Client: Which surface of the target does the binder cover?

Consultant: A patch made mostly of loops on a bacterial protein-tyrosine-phosphatase, mixing aromatic side chains with charged ones.

Client: Here is the target: MGKDLVGDCRVVDIHCHLLPDMDDGARSWEESLKMARIASESGINTVVATPHWIQGTVWEPNPDVVRKKVSELNELLCKNCIPLSVFPGMEIGISENVVELVSSGRVLTLAEGRYVLVEVPFFSLPVGIEEVVYRLVDRGFFPILAHPERSRDIQKNPKRICDLVDNGALIQITAGSLCGCFGGKAKKCALELIELDAVHIVASDAHSSDKRPPLLSKAMDIVKRIKGIEYTNRLLLNASRCLG

And the starting nanobody: QVQLVESGGGPVEAGGSLRLSCAASGRIDDSYFMAWFRQAPGKEREFLSVLRWKGGLTSIADSVKGRFTMSRDPAKITVYLQMNGLKPEDTAVYYCAALSLYKYDVYGDIDDYLDWGQGTQVTVSS

Predicted starting complex, target first:
Amino acid sequence: MGKDLVGDCRVVDIHCHLLPDMDDGARSWEESLKMARIASESGINTVVATPHWIQGTVWEPNPDVVRKKVSELNELLCKNCIPLSVFPGMEIGISENVVELVSSGRVLTLAEGRYVLVEVPFFSLPVGIEEVVYRLVDRGFFPILAHPERSRDIQKNPKRICDLVDNGALIQITAGSLCGCFGGKAKKCALELIELDAVHIVASDAHSSDKRPPLLSKAMDIVKRIKGIEYTNRLLLNASRCLG
Amino acid sequence: QVQLVESGGGPVEAGGSLRLSCAASGRIDDSYFMAWFRQAPGKEREFLSVLRWKGGLTSIADSVKGRFTMSRDPAKITVYLQMNGLKPEDTAVYYCAALSLYKYDVYGDIDDYLDWGQGTQVTVSS
Repeated sequence: MGKDLVGDCRVVDIHCHLLPDMDDGARSWEESLKMARIASESGINTVVATPHWIQGTVWEPNPDVVRKKVSELNELLCKNCIPLSVFPGMEIGISENVVELVSSGRVLTLAEGRYVLVEVPFFSLPVGIEEVVYRLVDRGFFPILAHPERSRDIQKNPKRICDLVDNGALIQITAGSLCGCFGGKAKKCALELIELDAVHIVASDAHSSDKRPPLLSKAMDIVKRIKGIEYTNRLLLNASRCLG
Repeated sequence: QVQLVESGGGPVEAGGSLRLSCAASGRIDDSYFMAWFRQAPGKEREFLSVLRWKGGLTSIADSVKGRFTMSRDPAKITVYLQMNGLKPEDTAVYYCAALSLYKYDVYGDIDDYLDWGQGTQVTVSS
């Protein structure tokens, strides 16, 4: 997977908690660097740093802090000769006012573009999620729904995601789900979403250098075996489009 | 670790109402979600509702929508499940659960990371 894909040089991980001391991800600059080295050595060229932003919780980071830490990380990567580029972003917890938060610049889009990474809760889809998707699209944004395969509602009925896709949502599944790391229900759901042609991006959602490292290759090998190289390359292209 | 104690269960006639309480001990803060589940005899646990401790965002399962309502009292560190229009099919053990944001993204099945109460029996007679 990694070497076969490196020929195109466009492996982008859009979902990674590698900034230090922002959330439940990296705990230090040392860990951030270890995560970056793991990502780079496995063939990832670019990462979007996506610390949690969840309204009403202890995780509501200031966008300027995120931008500054991304700048500092890129400087450290250069000093340590790690050939990885990092862009600012956020994983935004779904709420009724996400559109206002994005429009006002109180939260970050992926790479400061038009793609918005919105987190799907695991217990159930919140009432009004369809309206949130619609409003984001209406404002010219591309909403990416993160890891719906880990949601109980989607696990029970994966076809519910198709209505959201029809409304303009993009779907990101977590590499670890395909590999079985989040249990059999999440794995089964991720595979069902692939069969429905509802998946647009695979991302790591990495949180650490040891237990949840930023790796894509095993998951992408699974996708290639199931859907072939053309489909796999489409997933990679979709991720790279989030940069710009 | 959060300890949860449910109360308010018992027998009730069909069409009646009950209000379940779940008192939490330990630290509950902005990092927590609180949820209700139930388990009928011989069946798997069924999700009913969830809210974020701060912000009050609530989600409710389709099977009980319009009949059950979840709420909280921050001063008492307690969540409630108001159950109206009860049916014999609602007979089950009702469980309160809590989940910290810091356990949200660990490997494994998310249900394995919930802190569970011991449950309270609701029996709906015809």

Consultant: Numbering runs sequentially along each chain, without an antibody scheme. All structures and outcomes here are computed, and none has experimental confirmation.

Client: Round one is L99F, in CDR3, where Leu99 packs against the target's Phe123. Is the variant predicted to bind more tightly than the starting design?

Consultant: No, less tightly, and it has no reliable pose. Several binder side chains already surround that phenylalanine, so another ring may crowd them.

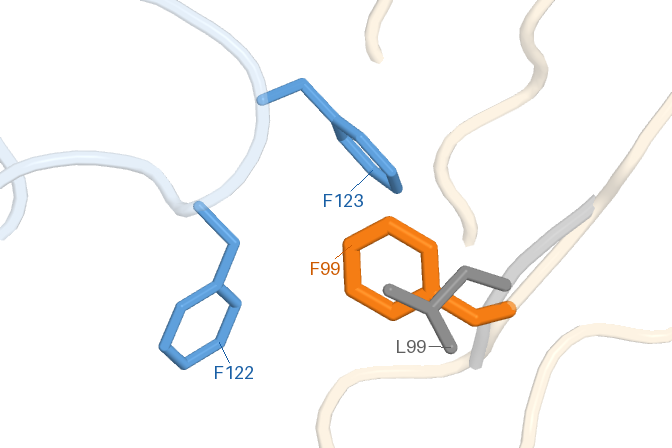
L99F beside target Phe122 and Phe123, with the old side chain gray, the new one orange and target residues blue. The close-ups each come from a single predicted structure, whose polar contacts are dashed; the description keeps to bonds found in a majority of the models.

Client: Next is Y104G. Tyr104, in CDR3, rests against the target's Phe122. What is the predicted consequence?

Consultant: Decline. The placement becomes uncertain. Glycine gives up the aromatic contact and probably makes the loop floppier.

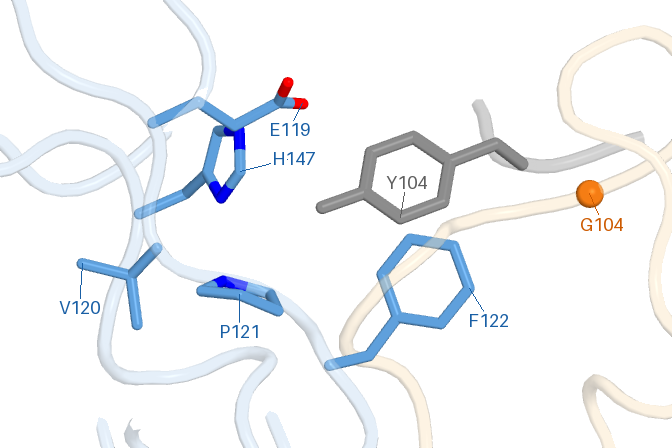
Y104G overlaid on the earlier pose, near target Glu119, Pro121 and Phe122.

Client: Leu114, late in CDR3, also touches target Phe123. With L114W, is modelled binding tightened or loosened?

Consultant: Loosened, by the look of it, with no dependable pose. Again, a bulky ring may not fit beside that phenylalanine. The starting design remains the running best.

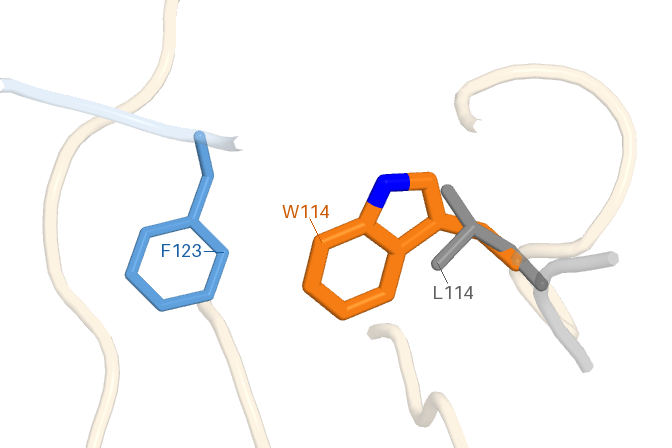
L114W beside target Phe123.

Client: Now D30N with Y107M. Asp30, in CDR1, grazes target Gly56, Thr57 and Val58. Tyr107, in CDR3, lies against target Cys181, Phe182, Lys211 and Arg212. Is tighter binding predicted?

Consultant: Yes, and this becomes the running best. Asn30 settles against target Thr57 and Val58, while Met107 keeps the tyrosine's partners except Lys211. Binder Asp62 gains a salt bridge to target Arg160, though binder Gly108 loses its backbone hydrogen bond to target Cys181. A neutral amide may nestle in more easily than a carboxylate, and methionine is flexible, but neither mutation can be credited separately.

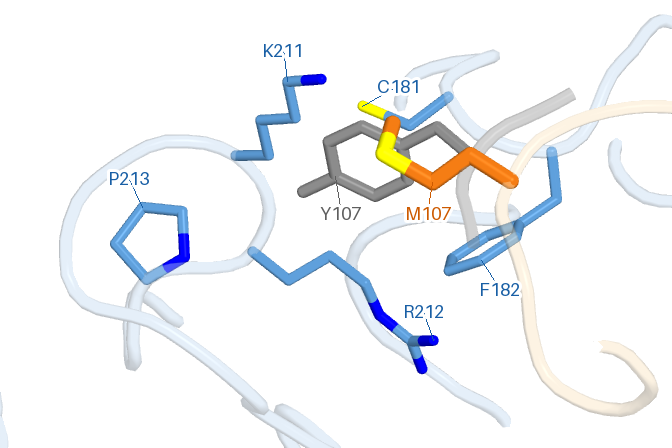
Y107M among target Cys181, Phe182, Lys211 and Arg212.

Client: What about K54G with V106S? Lys54, in CDR2, only brushes target Gln55 and Gly56, and the backbone of Val106, in CDR3, hydrogen-bonds to target Arg150. Your verdict on the predicted effect?

Consultant: None. Gly54 makes no lasting contact, while Ser106 keeps the backbone bond and adds a hydrogen bond to target Arg212. Gains and losses elsewhere may cancel out. The running best stands.

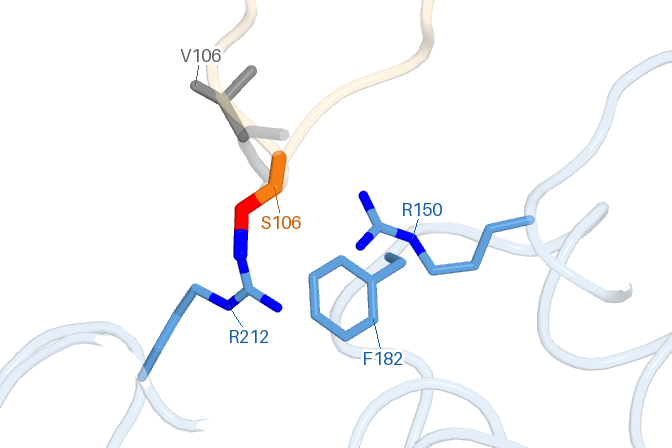
V106S near target Arg150, Phe182 and Arg212.

Client: Then L57Q with I110V. Leu57, in CDR2, contacts target Ile94, Ser95 and Pro126, and Ile110, in CDR3, contacts target Phe122 and Phe123. Does predicted binding tighten or loosen?

Consultant: It loosens sharply, leaving no trustworthy pose. One mutation makes a greasy contact polar and the other shortens one, so either could be responsible.

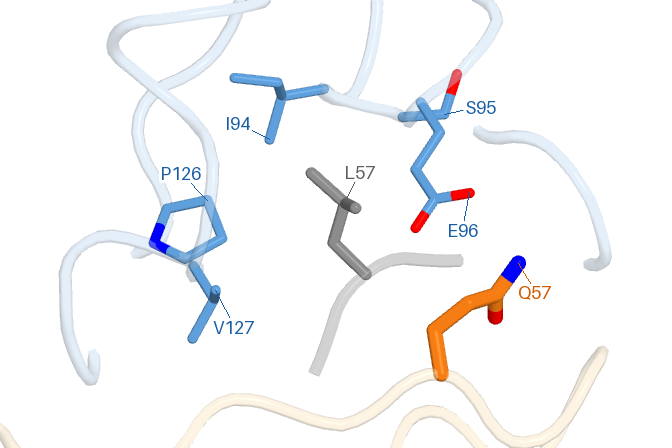
L57Q overlaid on the earlier pose, near target Ile94, Ser95 and Pro126.

Client: The next round pairs D105W with I110V. Asp105, in CDR3, forms salt bridges with target Arg150 and Arg212, yet sits near the target's acidic Asp24, Glu91, Glu119 and Asp205. Ile110 touches the two phenylalanines. Is this expected to bind more tightly than the running best?

Consultant: No, far less tightly, and its position is unresolved. Tryptophan removes any repulsion from those acids, but sacrifices both salt bridges and puts bulk in a polar site. The valine may contribute too.

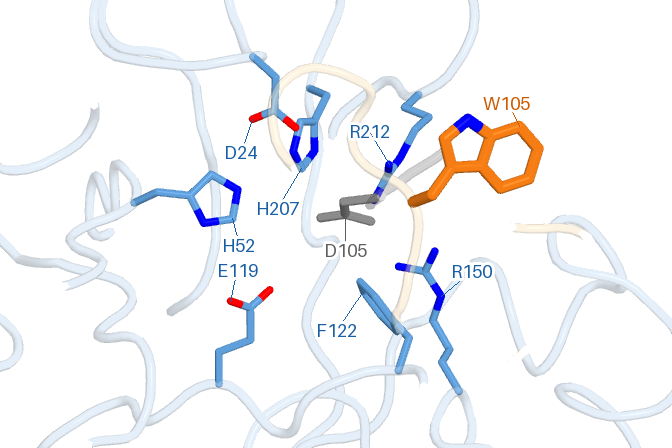
D105W overlaid on the earlier pose, near target Asp24, Arg150 and Arg212.

Client: Now L101K with V106I. Leu101, in CDR3, leans on target Thr57 and Trp59, while Val106 has its backbone bond to target Arg150. A verdict on the prediction?

Consultant: Decline, and a steep one, with no convincing pose. Lysine may bring an unpaired charge into a hydrophobic contact. Isoleucine could in principle keep the backbone bond, although its size might matter.

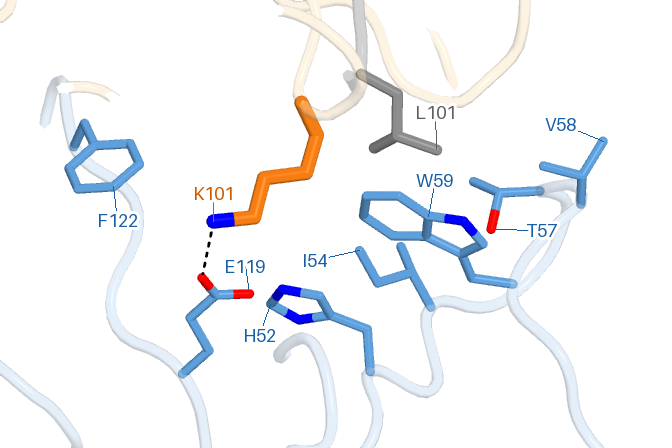
L101K near target Thr57, Trp59 and Glu119.

Client: How about M107W with D111W? Met107 sits against target Cys181, Phe182 and Arg212, and Asp111, also in CDR3, forms a salt bridge with target Arg152. Is modelled binding tightened or loosened?

Consultant: Loosened, it seems. Trp107 additionally reaches target Gly176 and Lys211, hydrogen-bonding to the latter's backbone, while Trp111 merely rests against the arginine. The wider contact may not repay the lost salt bridge and the contacts shed by binder Asn30 and Arg52.

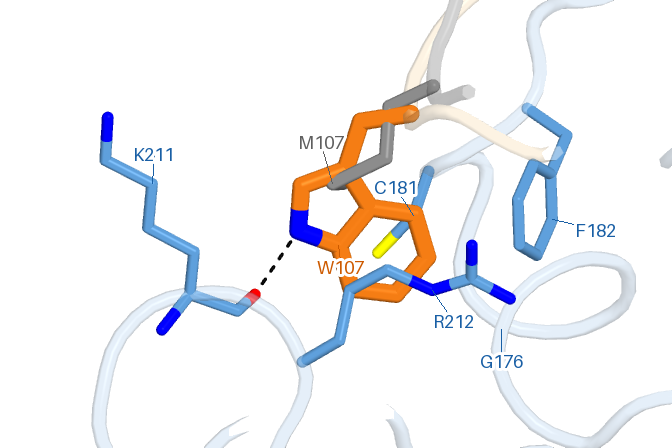
M107W among target Gly176, Cys181, Phe182, Lys211 and Arg212.

Client: Next come N30L and D105W. Asn30 lies on target Thr57 and Val58, and Asp105 bridges the two target arginines. Is binding predicted to be tighter?

Consultant: No, much weaker, with no credible placement. The tryptophan is shared with an earlier steep drop, which casts suspicion on it, though losing the amide at binder position 30 could also hurt.

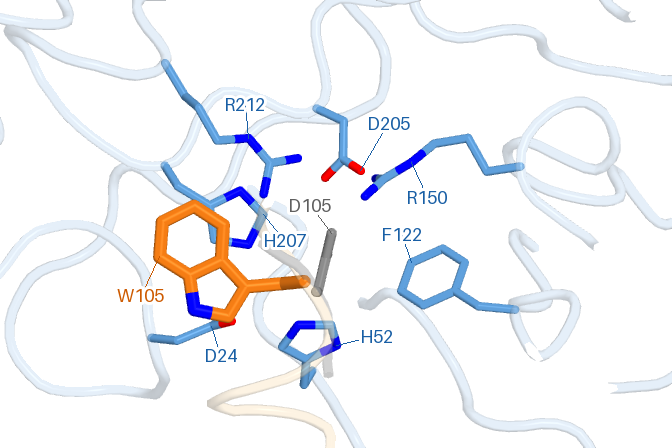
D105W near target Arg150, Asp205, His207 and Arg212.

Client: Then F33I with V106S. Phe33, in CDR1, has no persistent target contact, and Val106 bonds to target Arg150 through its backbone. The predicted consequence?

Consultant: Improvement, so both are carried forward. Ile33 also stays clear of the target, and Ser106 keeps the backbone bond. Elsewhere, binder Asp109 gains a salt bridge to target Arg152, and binder Ser59 hydrogen-bonds to the backbone of target Ser124. The mutated residues' own contacts don't explain the gain; the loops may simply settle differently.

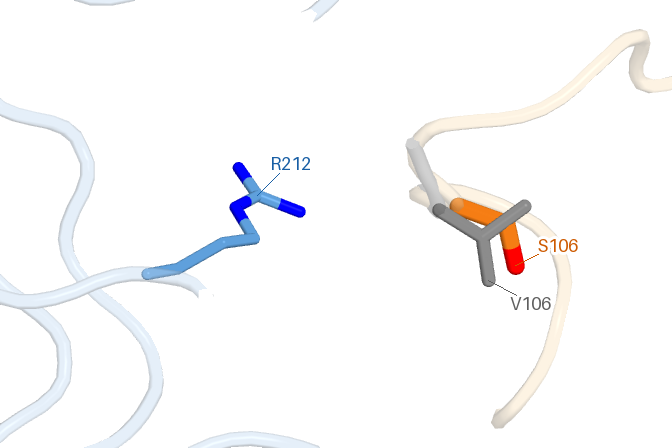
V106S beside target Arg212.

Client: Now N30F with D111E. Asn30 touches target Thr57 and Val58, with a backbone-to-backbone hydrogen bond to the valine. Asp111 pairs with target Arg152. Tightened or loosened in the prediction?

Consultant: Greatly loosened, and the pose is in doubt. A ring may be too large against that loop, and glutamate, despite keeping the charge, may be too long for the pairing. Their effects can't be separated.

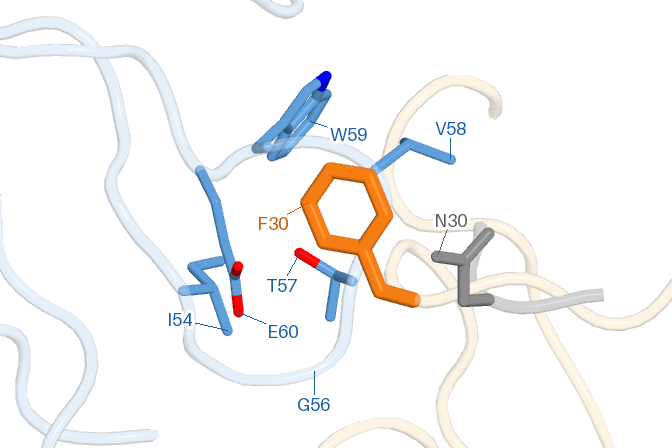
N30F overlaid on the earlier pose, near target Thr57, Val58 and Trp59.

Client: What of D105L with I110V? Asp105 holds its salt bridges and a hydrogen bond to target His207, while Ile110 meets target Phe122 and Phe123. Is this expected to bind more tightly?

Consultant: No, far less tightly, again without a reliable pose. Leucine is close to aspartate in size, which suggests that charge matters here, but the accompanying valine clouds that inference.

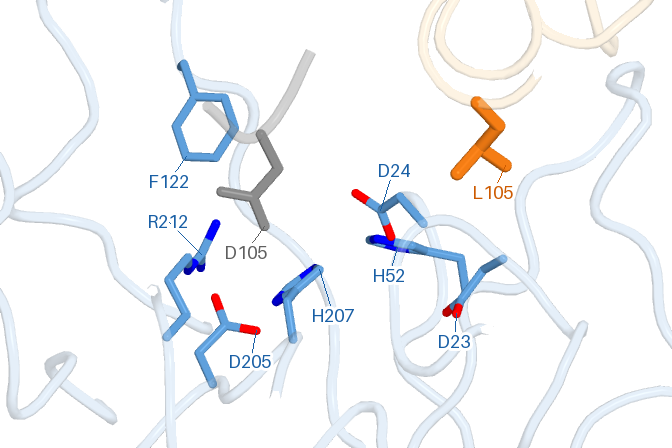
D105L overlaid on the earlier pose, near target Asp24, His207 and Arg212.

Client: Next, R52F with L99I. Arg52, in CDR2, packs against target Ile54 and hydrogen-bonds to the backbone of target Ile94. Leu99 touches target Phe123. A verdict on the predicted effect?

Consultant: Improvement, giving a new running best. Phe52 gives up the hydrogen bond but lies against target Ile54 and Pro121, while Ile99 makes no steady contact. A ring plausibly suits that nonpolar patch better than a charge, though the pair shares the credit. Position 99 apparently need not touch the target, which fits crowding as the trouble with L99F.

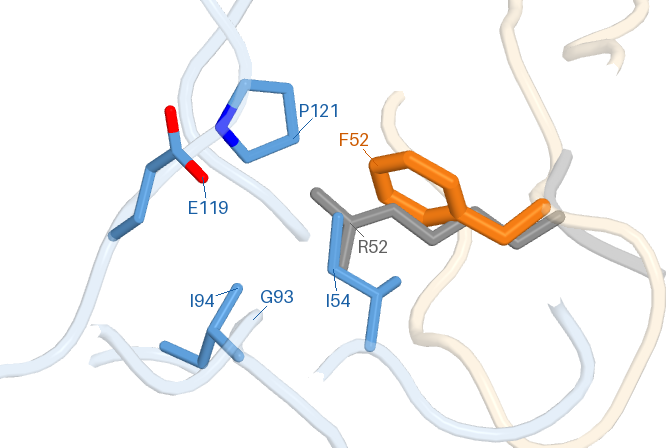
R52F near target Ile54, Ile94 and Pro121.

Client: And K54G alone, where Lys54 now rests on target Gly56? Is modelled binding tightened or loosened?

Consultant: Tightened, by the look of it, so it is kept. Gly54 hardly reaches the target, but binder Phe52 trades target Pro121 for Thr57. Glycine may let CDR2 reseat. The same mutation brought no net change alongside V106S earlier, so its benefit may depend on neighbours such as binder Phe52.

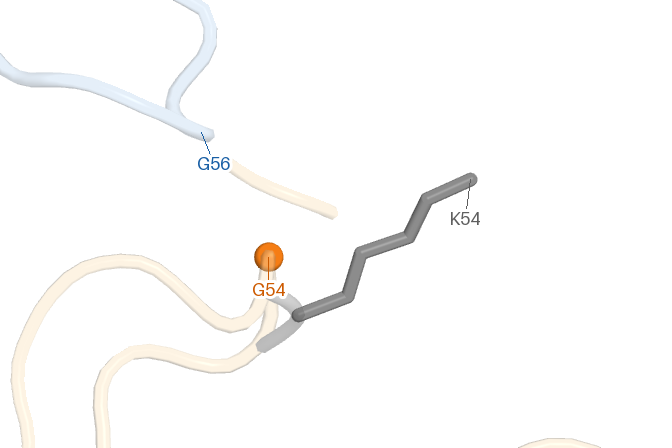
K54G beside target Gly56, with the old binder overlaid on the new pose.

Client: Which design is best overall?

Consultant: This one, with D30N, F33I, R52F, K54G, L99I, V106S and Y107M: QVQLVESGGGPVEAGGSLRLSCAASGRIDNSYIMAWFRQAPGKEREFLSVLFWGGGLTSIADSVKGRFTMSRDPAKITVYLQMNGLKPEDTAVYYCAAISLYKYDSMGDIDDYLDWGQGTQVTVSS

It is predicted to bind far better than the starting design, with a confidently modelled interface.

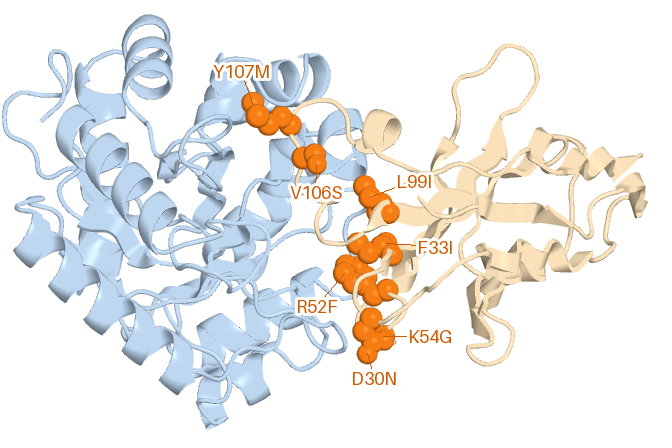
The final complex, with the target pale blue, the binder pale orange and the side chains that differ from the start as orange spheres.

Client: So what does this target want from a binder?

Consultant: The predictions favor a snug hydrophobic cradle for target Phe122 and Phe123, built from binder Phe37, Phe47, Val50, Tyr104, Ile110 and Leu114. They favor nonpolar contacts at binder Phe52, Leu57, Leu101 and Met107, with binder Tyr102 against target Trp59. They also favor aspartates facing the target's arginines: binder Asp105 for Arg150 and Arg212, Asp111 for Arg152, and Asp62 for Arg160. At the edges, the best design has asparagine at binder position 30, glycine at 54 and serine at 106.

On the clearest evidence, avoid large rings at binder positions 99 and 114, and glycine at 104. Paired mutations also argue, less directly, against replacing Asp105 or Asp111, shortening Ile110, putting large hydrophobic groups at 30, or making 57 or 101 polar.